Nanobody variants against a DUF4760 domain-containing protein

The target is a DUF4760 domain-containing protein from Gammaproteobacteria.

Target sequence: MEDALIGLAGLLIGILLNEYYRRSSRIEKYSSQVFEKRLEVYEGLMSEVKQAADIISDLVENPNIDVDKKKEIAFHAGLAVATYTDRHQFYLNEEISVHCTMVFIRTPDIFEETTNEQELKLFRMSTKETYEMIRSEAGIVELDSLFRSITKSSPGGELIEYYRKAKKAHARKA

Starting nanobody, numbered sequentially along the chain: QVQLVESGGGLVQPGRSLRLSCAASGYTFSTSVVAWYRQAPGKQRELVASISSRGSTDYADSVKGRFTISRDNGKNTVYLQMNSLKPEDTAVYYCNVYTPNYWGQGTQVTVSS

Computed backbone of the complex, before any changes:
């Protein structure tokens, strides 16, 4: 009687553990694919921001484009970043997407009859901060991928809690 | 709802000091460049000092050595310490968060005998 109940309980536990593992493995596979795409998208975001910043620098150095045209080109450089963030919004942190777009919002103010050196200086300082922000977020995505690989058989263990604390601390510093 | 509030302005004699504060609420500016501007009556607004999120600073030549910008991200506040004040420093001082381009209402600093 007790041996039959222990045997049945063991069988039921084995069935439940097998079903749990199957579901965890499926979830992990989709998460890994999403993480790899997110890394690709963040690398692309870095490239888009750098290209837009290069356009601004080229405009500063070109005396043969009139001021109104420089302002128009600067505005469209920012739109290219906004278009990229909108197209990839599923993969991007919303705060970073908004930040990357807004860095360019007042770049037309750089272009007066002579270059507004104060605005250019703030823009360059802000773009440097933007690069570090993107790099930090990409590093968090890479860390997520690593920890999900480690925890695939132990969902909700101490390792996951340590990871959550590290991610919080990294995001605060970034 | 985002608010930037400047404080610490006032009337002071030449050679004295003031400390301006810019406090943000409804927004955390720990990742943004913050700047102090000033505008004297009838003049264009000019950049006085700026500070990056990592603490890198820059100053206008007219205030270098006398003014110090600092930030306390724990209090979500940026400060401008203004020493050796001159009548030429008389202006409304504005705090600006570069991204996403927020401005405060300004605080008056008057340096007069």
């Amino acid at each position: 009687m007790e041996d039959a109940l222990i045997g049945l309980a063991g069988l039921l536990i084995g069935i439940l553990l097998n079903e749990y593992y199957r579901r965890s493995s499926r979830i992990e596979k989709y998460s890994s694919q999403v993480f790899e795409k997110r890394l690709e998208v963040y690398e692309g975001l870095m490239s888009e921001v750098k290209q837009a910043a290069d356009i601004i620098s080229d405009l500063v150095e070109n005396p043969n484009i009139d001021v109104d045209k420089k302002k128009e080109i600067a505005f469209h450089a920012g739109l290219a970043v906004a278009t990229y963030t909108d197209r990839h919004q599923f993969y991007l942190n919303e705060e970073i997407s908004v930040h990357c777009t807004m860095v360019f919002i007042r770049t037309p103010d750089i272009f007066e009859e002579t270059t507004n050196e104060q605005e250019l200086k703030l823009f360059r300082m802000s773009t440097k901060e933007t690069y570090e922000m993107i790099r930090s977020e990409a590093g968090i995505v890479e860390l997520d991928s690593l920890f999900r690989s480690i925890t695939k058989s132990s969902p909700g263990g101490e390792l996951i809690e340590y990871y959550r604390k590290a991610k919080k601390a990294h995001a605060r510093k970034a | 709802q985002v608010q930037l509030v400047e404080s610490g302005g006032g009337l002071v004699q030449p050679g004295r000091s003031l400390r301006l504060s810019c406090a943000a609420s409804g927004y955390t500016f720990s990742t943004s460049v913050v700047a102090w501007y000033r505008q004297a009556p009838g003049k264009q607004r000019e950049l006085v000092a700026s500070i990056s999120s990592r603490g890198s600073t820059d100053y206008a030549d007219s205030v270098k050595g006398r003014f110090t910008i600092s930030r306390d991200n724990g209090k979500n506040t940026v400060y401008l310490q203004m020493n050796s004040l001159k009548p030429e420093d008389t202006a409304v001082y504005y705090c600006n968060v570069y991204t996403p381009n927020y401005w405060g209402q300004g605080t008056q600093v008057t340096v007069s005998s």

All structures and binding outcomes here are computational estimates, and none has been measured.

1. What happens when the binder changes from T to S at position 31, in CDR1? The mutation is predicted to be neutral. T31 only grazes the target's H99, M133 and A174, while S31 rests against M133. Removing a methyl group from so loose a contact seems to matter little, and the starting design remains the current lead.

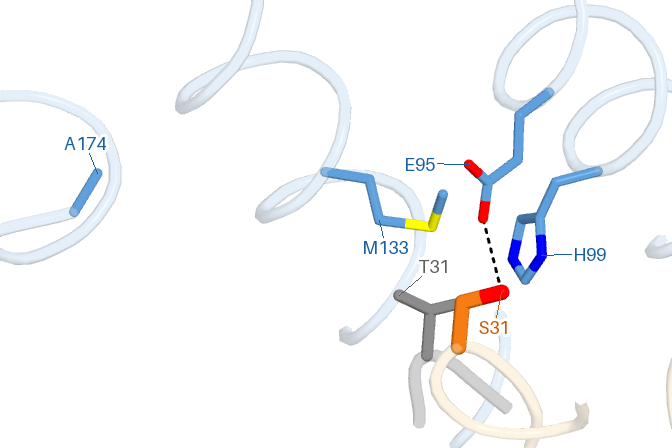
T to S at position 31 near target H99, M133 and A174, with the old side chain in gray, the new one in orange and target residues in blue. Throughout, dashed lines are the polar contacts of just the one model drawn; the text counts only contacts that most of the models share.

2. How does S to Y at position 50, in CDR2, compare? It is expected to reduce affinity. S50 lightly brushes target L122 and M125, and Y50 packs against both and K121. However, the binder's V33 loses its packing on M125, as does D58 on K121. The large ring may displace its neighbors, and it is not kept.

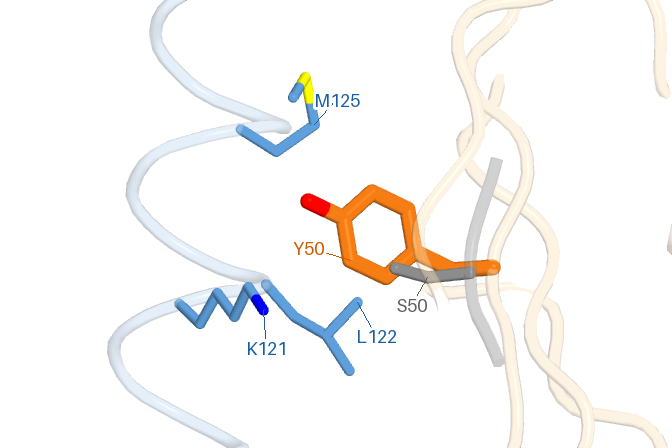
S to Y at position 50, beside target K121, L122 and M125.

3. What follows from P to G at position 100, in CDR3? Computed binding goes up. P100 lies against target M102, whereas G100 forms a backbone-to-backbone hydrogen bond with it, and the binder's Y98 gains contact with target V103. Glycine has the backbone NH that proline lacks, and its flexibility probably helps the loop settle. This variant becomes the current lead.

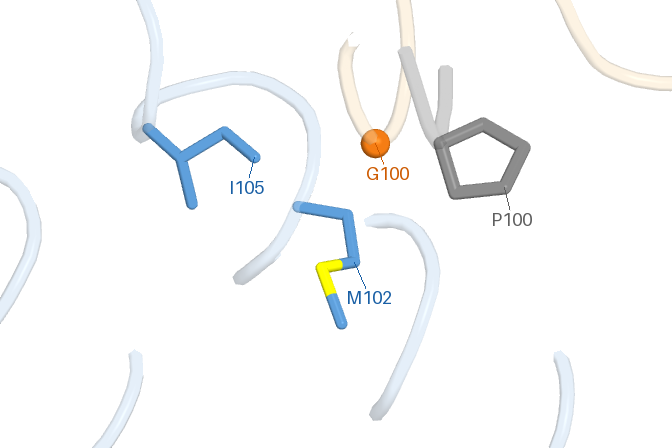
P to G at position 100, with target M102 and I105.

4. Suppose CDR3 takes both N to G at position 96 and Y to R at position 98? Predicted affinity falls sharply, and the variant has no reliable binding pose. In the current lead, N96 hydrogen-bonds to target R106, and Y98 packs against V103, R106, L122, F123 and S126. Removing that bond or bringing another positive charge near R106 could each be responsible. Both mutations are dropped.

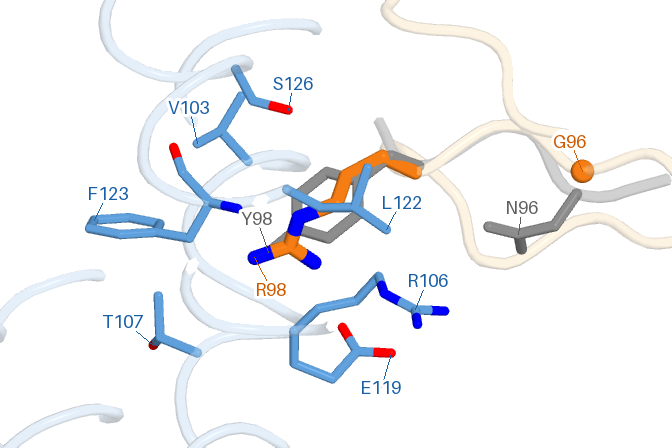
N to G at position 96 and Y to R at position 98, near target R106, L122 and F123.

5. What is the effect of S to H at position 52, in CDR2? It is predicted to be deleterious. Both residues touch target M125 and E129, but only the serine hydrogen-bonds to E129. The binder's V33 gains a backbone hydrogen bond to E129, while R54 loses its packing there and Y98 loses V103. The ring may be too bulky for this spot, so S52 stays.

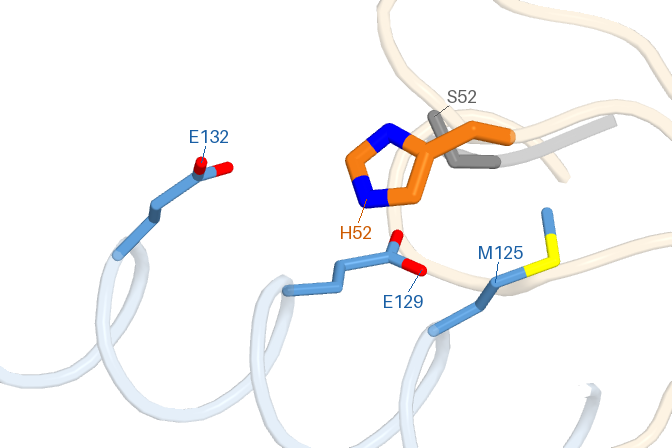
S to H at position 52, with target M125 and E129.

6. Back in CDR1, what does T to H at position 31 do? This mutation is expected to enhance affinity. In the current lead, T31 touches target M133 and makes a backbone hydrogen bond to target H99. H31 keeps only the M133 contact, and the binder's R54 stops packing against E129. A ring may suit the methionine better, though the contacts do not explain the gain. H31 is carried forward.

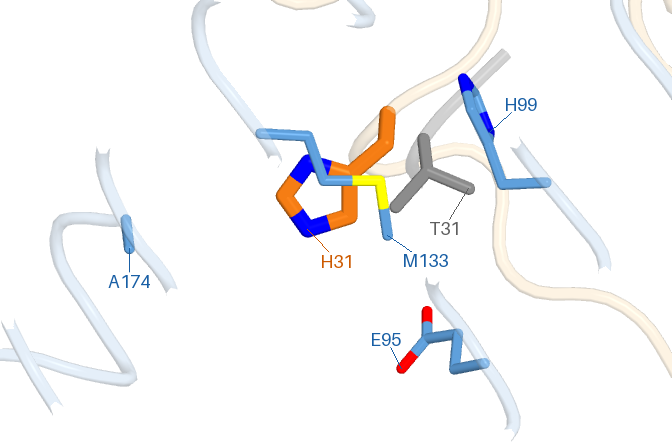
T to H at position 31, near target H99 and M133.

7. What about R to H at position 54, in CDR2, together with G to H at position 100, in CDR3? Computed binding goes down. R54 only skims target E129 here, while H54 packs against E132 and hydrogen-bonds to it. H100 touches target M102 but lacks glycine's backbone bond. That loss is a plausible cause, although the two effects cannot be separated. The current lead stands.

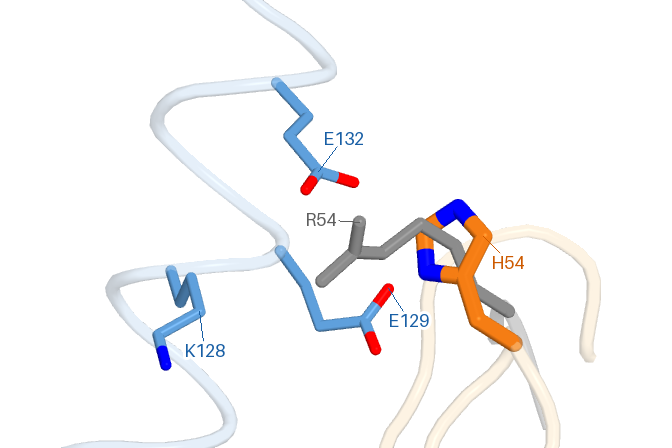
R to H at position 54, with target K128, E129 and E132.

8. How does the binder fare with S to N at position 50, in CDR2, and Y to H at position 98, in CDR3? The pair is predicted to be beneficial. N50 packs against target L122, which S50 hardly reaches. H98 gives up tyrosine's contact with V103, keeps R106, L122, F123 and S126, and adds hydrogen bonds to E119 and S126. Elsewhere, the binder's S53 gains a backbone hydrogen bond to E129, while L47 and D58 lose packing on L122 and K121, respectively. Histidine's two ring nitrogens may suit this partly polar patch, but neither mutation can be credited alone. Both join the current lead.

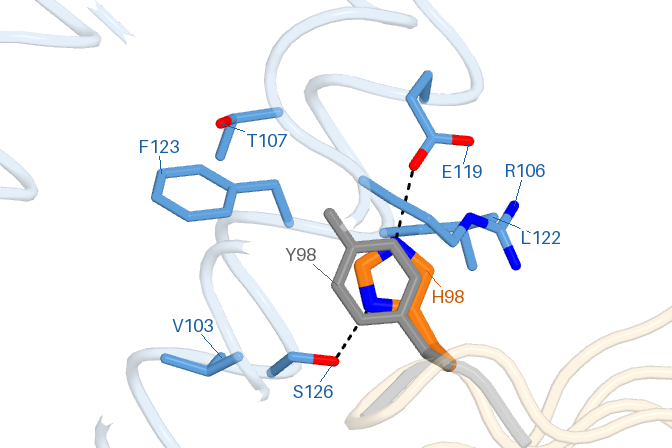
Y to H at position 98, among target R106, E119, L122, F123 and S126.

9. What results from N to S at position 96 with G to P at position 100, both in CDR3? The pair is expected to reduce affinity greatly, and the model cannot place the binder with confidence. Serine may be too short to replace N96's hydrogen bond to target R106, and proline cannot donate a backbone bond to M102. Their individual costs are unknown, and neither is kept.

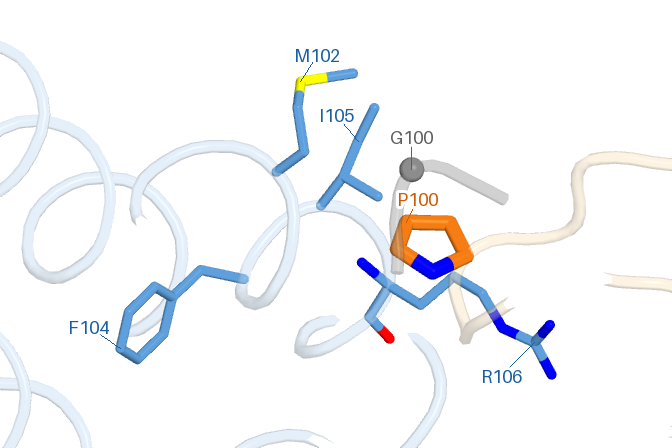
G to P at position 100 near target M102 and R106, with the variant laid onto the earlier design's pose.

10. What does T to L at position 99, in CDR3, bring? Computed binding drops steeply, with no dependable pose. The binder's T99 nestles against target H99, M102 and V103. Leucine is larger and lacks both the hydroxyl and the branch next to the backbone, so it may fit this site poorly. T99 stays.

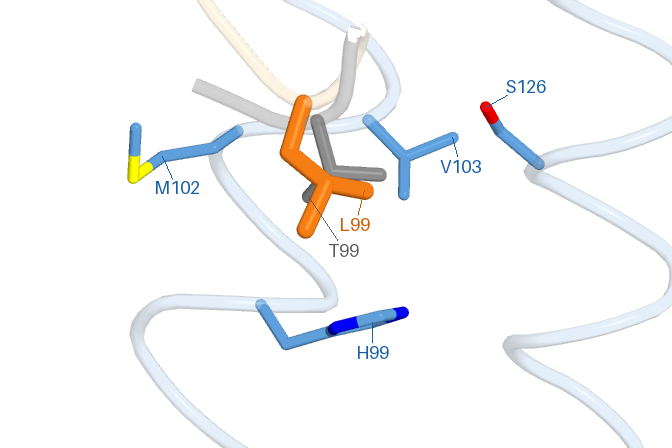
T to L at position 99, facing target H99, M102 and V103.

11. How does S to N at position 52, in CDR2, turn out? Predicted affinity is essentially unchanged. In the current lead, S52 makes only glancing contact with target M125 and E129, and N52 does the same, though the binder's R54 loses its packing on E132. A modest polar side chain seems acceptable here. The current lead keeps S52.

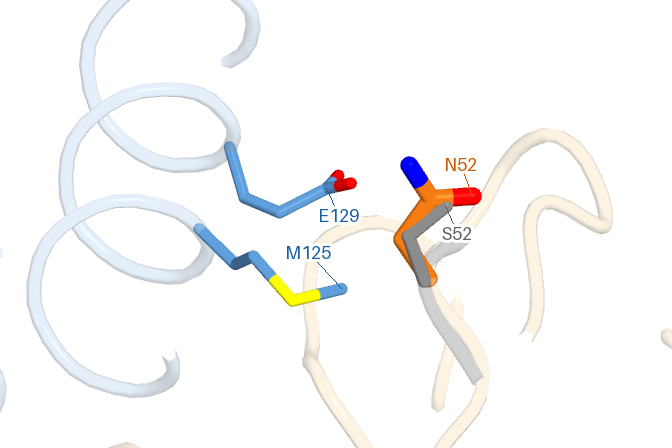
S to N at position 52, beside target M125 and E129.

12. Next along CDR2, what comes of S to T at position 53? It is predicted to be strongly deleterious. S53 hydrogen-bonds to target E129 through both backbone and side chain, whereas T53 keeps only the side-chain bond. The added methyl group may disturb a close fit around the carboxylate, and the variant is set aside.

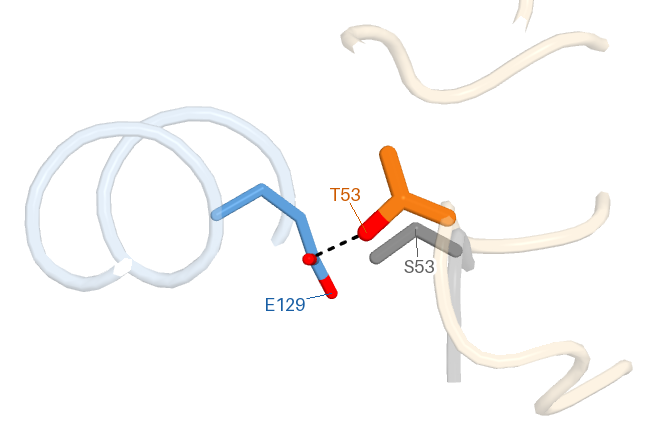
T in place of S at position 53, with target E129.

13. What if CDR3 carries N to Y at position 101 and Y to T at position 102? A large loss of affinity is expected, and the binding pose becomes uncertain. N101 packs against target R106 and hydrogen-bonds to it, while Y102 scarcely meets M102. Losing the asparagine is the more obvious suspect, but Y102 could help shape the loop. Neither mutation is retained.

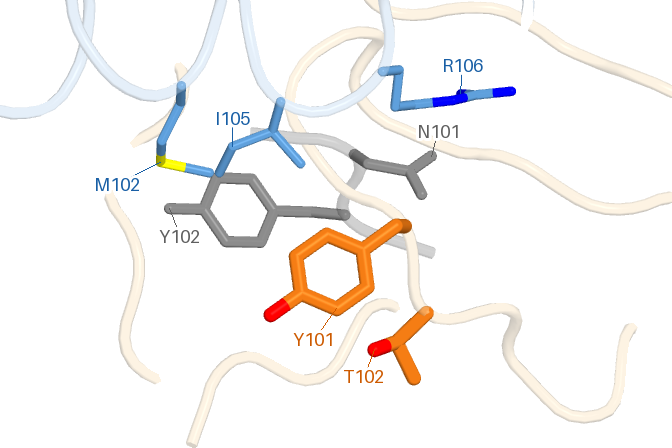
N to Y at position 101 and Y to T at position 102, near target M102, I105 and R106.

14. What is the outcome of S to E at position 53, in CDR2, with N to K at position 101, in CDR3? Computed binding goes far down, and no convincing pose emerges. S53 and N101 hydrogen-bond to target E129 and R106, respectively. Each mutation would put a like charge beside that partner, so repulsion at either site could explain the result. The current lead is unchanged.

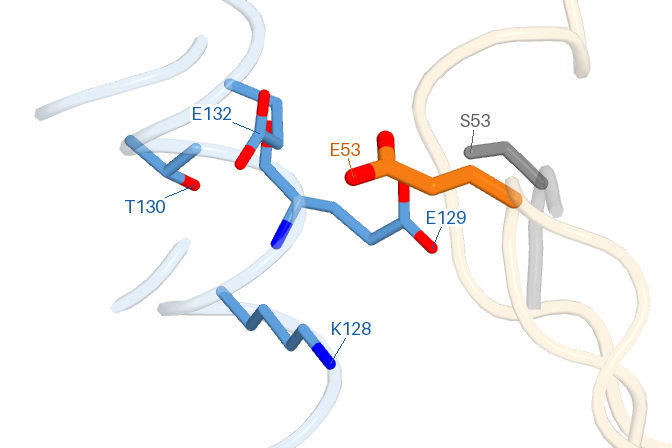
S to E at position 53 near target E129 and E132, with the variant laid onto the earlier design's pose.

15. How do S to T at position 30, in CDR1, and G to R at position 100, in CDR3, act together? They are expected to reduce affinity. Neither residue at position 30 holds a steady target contact. R100 trades the backbone bond to target M102 for a salt bridge with E95 and packing on V98 and H99. The binder's H31, V33 and Y37 gain contacts with E132, E129 and E119, respectively, but R54 loses its packing on E132, D58 its salt bridge to K121, and H98 its bond to E119. This suggests an unfavorable shift of the whole binder, perhaps driven by the arginine. Both mutations are discarded.

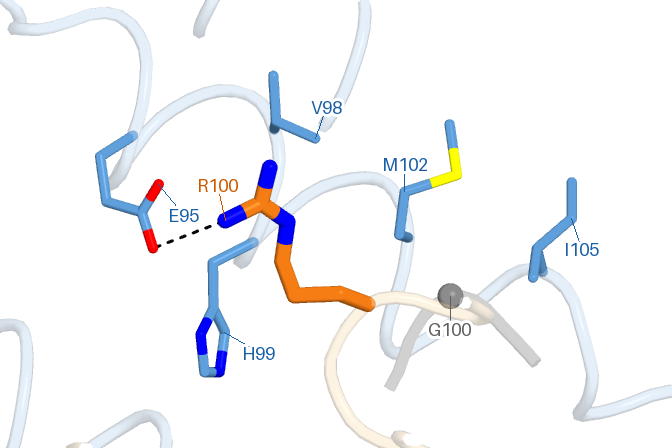
G to R at position 100, with target E95, V98, H99 and M102.

16. What happens with T to M at position 99, in CDR3? The mutation is predicted to be highly deleterious. M99 touches the same target residues as threonine: H99, M102 and V103. The binder's Y27 gains a hydrogen bond to target H99, while its H98 loses the one to E119. As with leucine, extra bulk may push the loop out of place. T99 is retained.

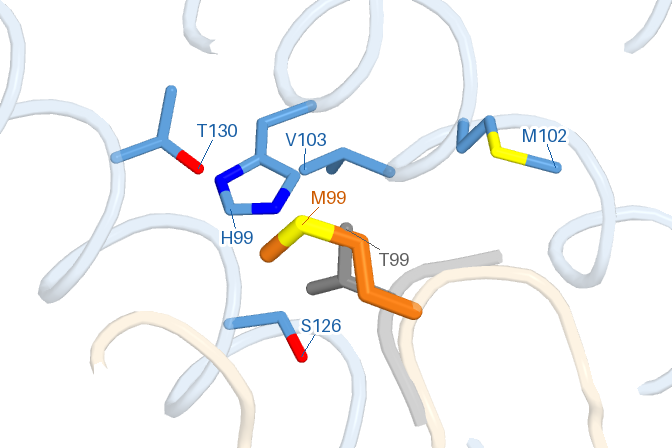
T to M at position 99, against target H99, M102 and V103.

17. In CDR1, what does H to Y at position 31 yield? Computed binding stays about level. Y31 keeps histidine's contact with target M133, adds packing on E132 and A174, and hydrogen-bonds to S136. Either ring seems to serve, and the extra contacts bring no evident gain. The current lead keeps H31.

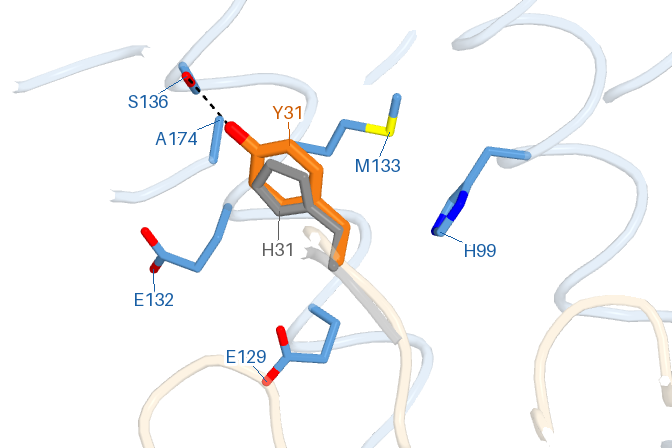
H to Y at position 31, with target E132, M133, S136 and A174.

The best design overall is variant 8, which carries T to H at position 31, S to N at position 50, Y to H at position 98 and P to G at position 100. It has a confidently modelled interface and is predicted to bind far better than the starting nanobody.

Final sequence: QVQLVESGGGLVQPGRSLRLSCAASGYTFSHSVVAWYRQAPGKQRELVANISSRGSTDYADSVKGRFTISRDNGKNTVYLQMNSLKPEDTAVYYCNVHTGNYWGQGTQVTVSS

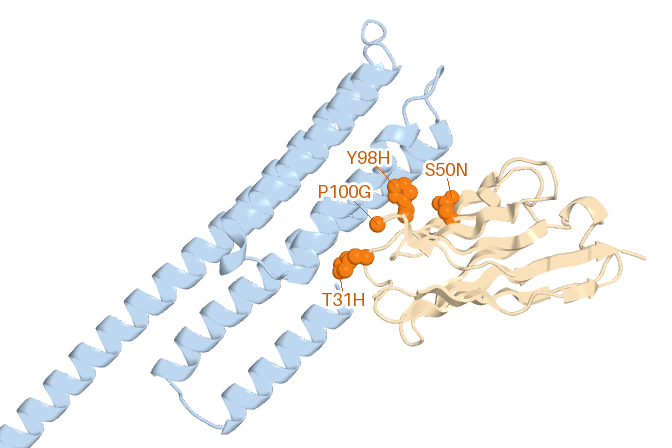
The final complex, with the target in pale blue, the binder in pale orange and side chains that differ from the start as orange spheres.

On this helical target surface, the predictions favor a closely fitted CDR3. They support a compact threonine at binder position 99, against target H99, M102 and V103, and glycine at 100, bonded to the M102 backbone. The binder's N96 and N101, joined by framework Y37, offer neutral hydrogen-bond partners to target R106. At 98, a ring packs against target L122 and F123, and histidine also bonds to E119 and S126, though its benefit appears only in combination with N50.

Outside CDR3, the predictions favor serine at binder position 53 for target E129, modest polar residues at 50 and 52, and histidine or tyrosine at 31 against M133. The binder's V33 and L47 add packing, while R54 and D58 form salt bridges with target E132 and K121. The predictions disfavor tyrosine at 50, histidine at 52, threonine at 53, and leucine or methionine at 99. Paired mutations also argue, less directly, against replacing N96 or N101, putting larger residues at 100, or placing like charges beside target R106 and E129.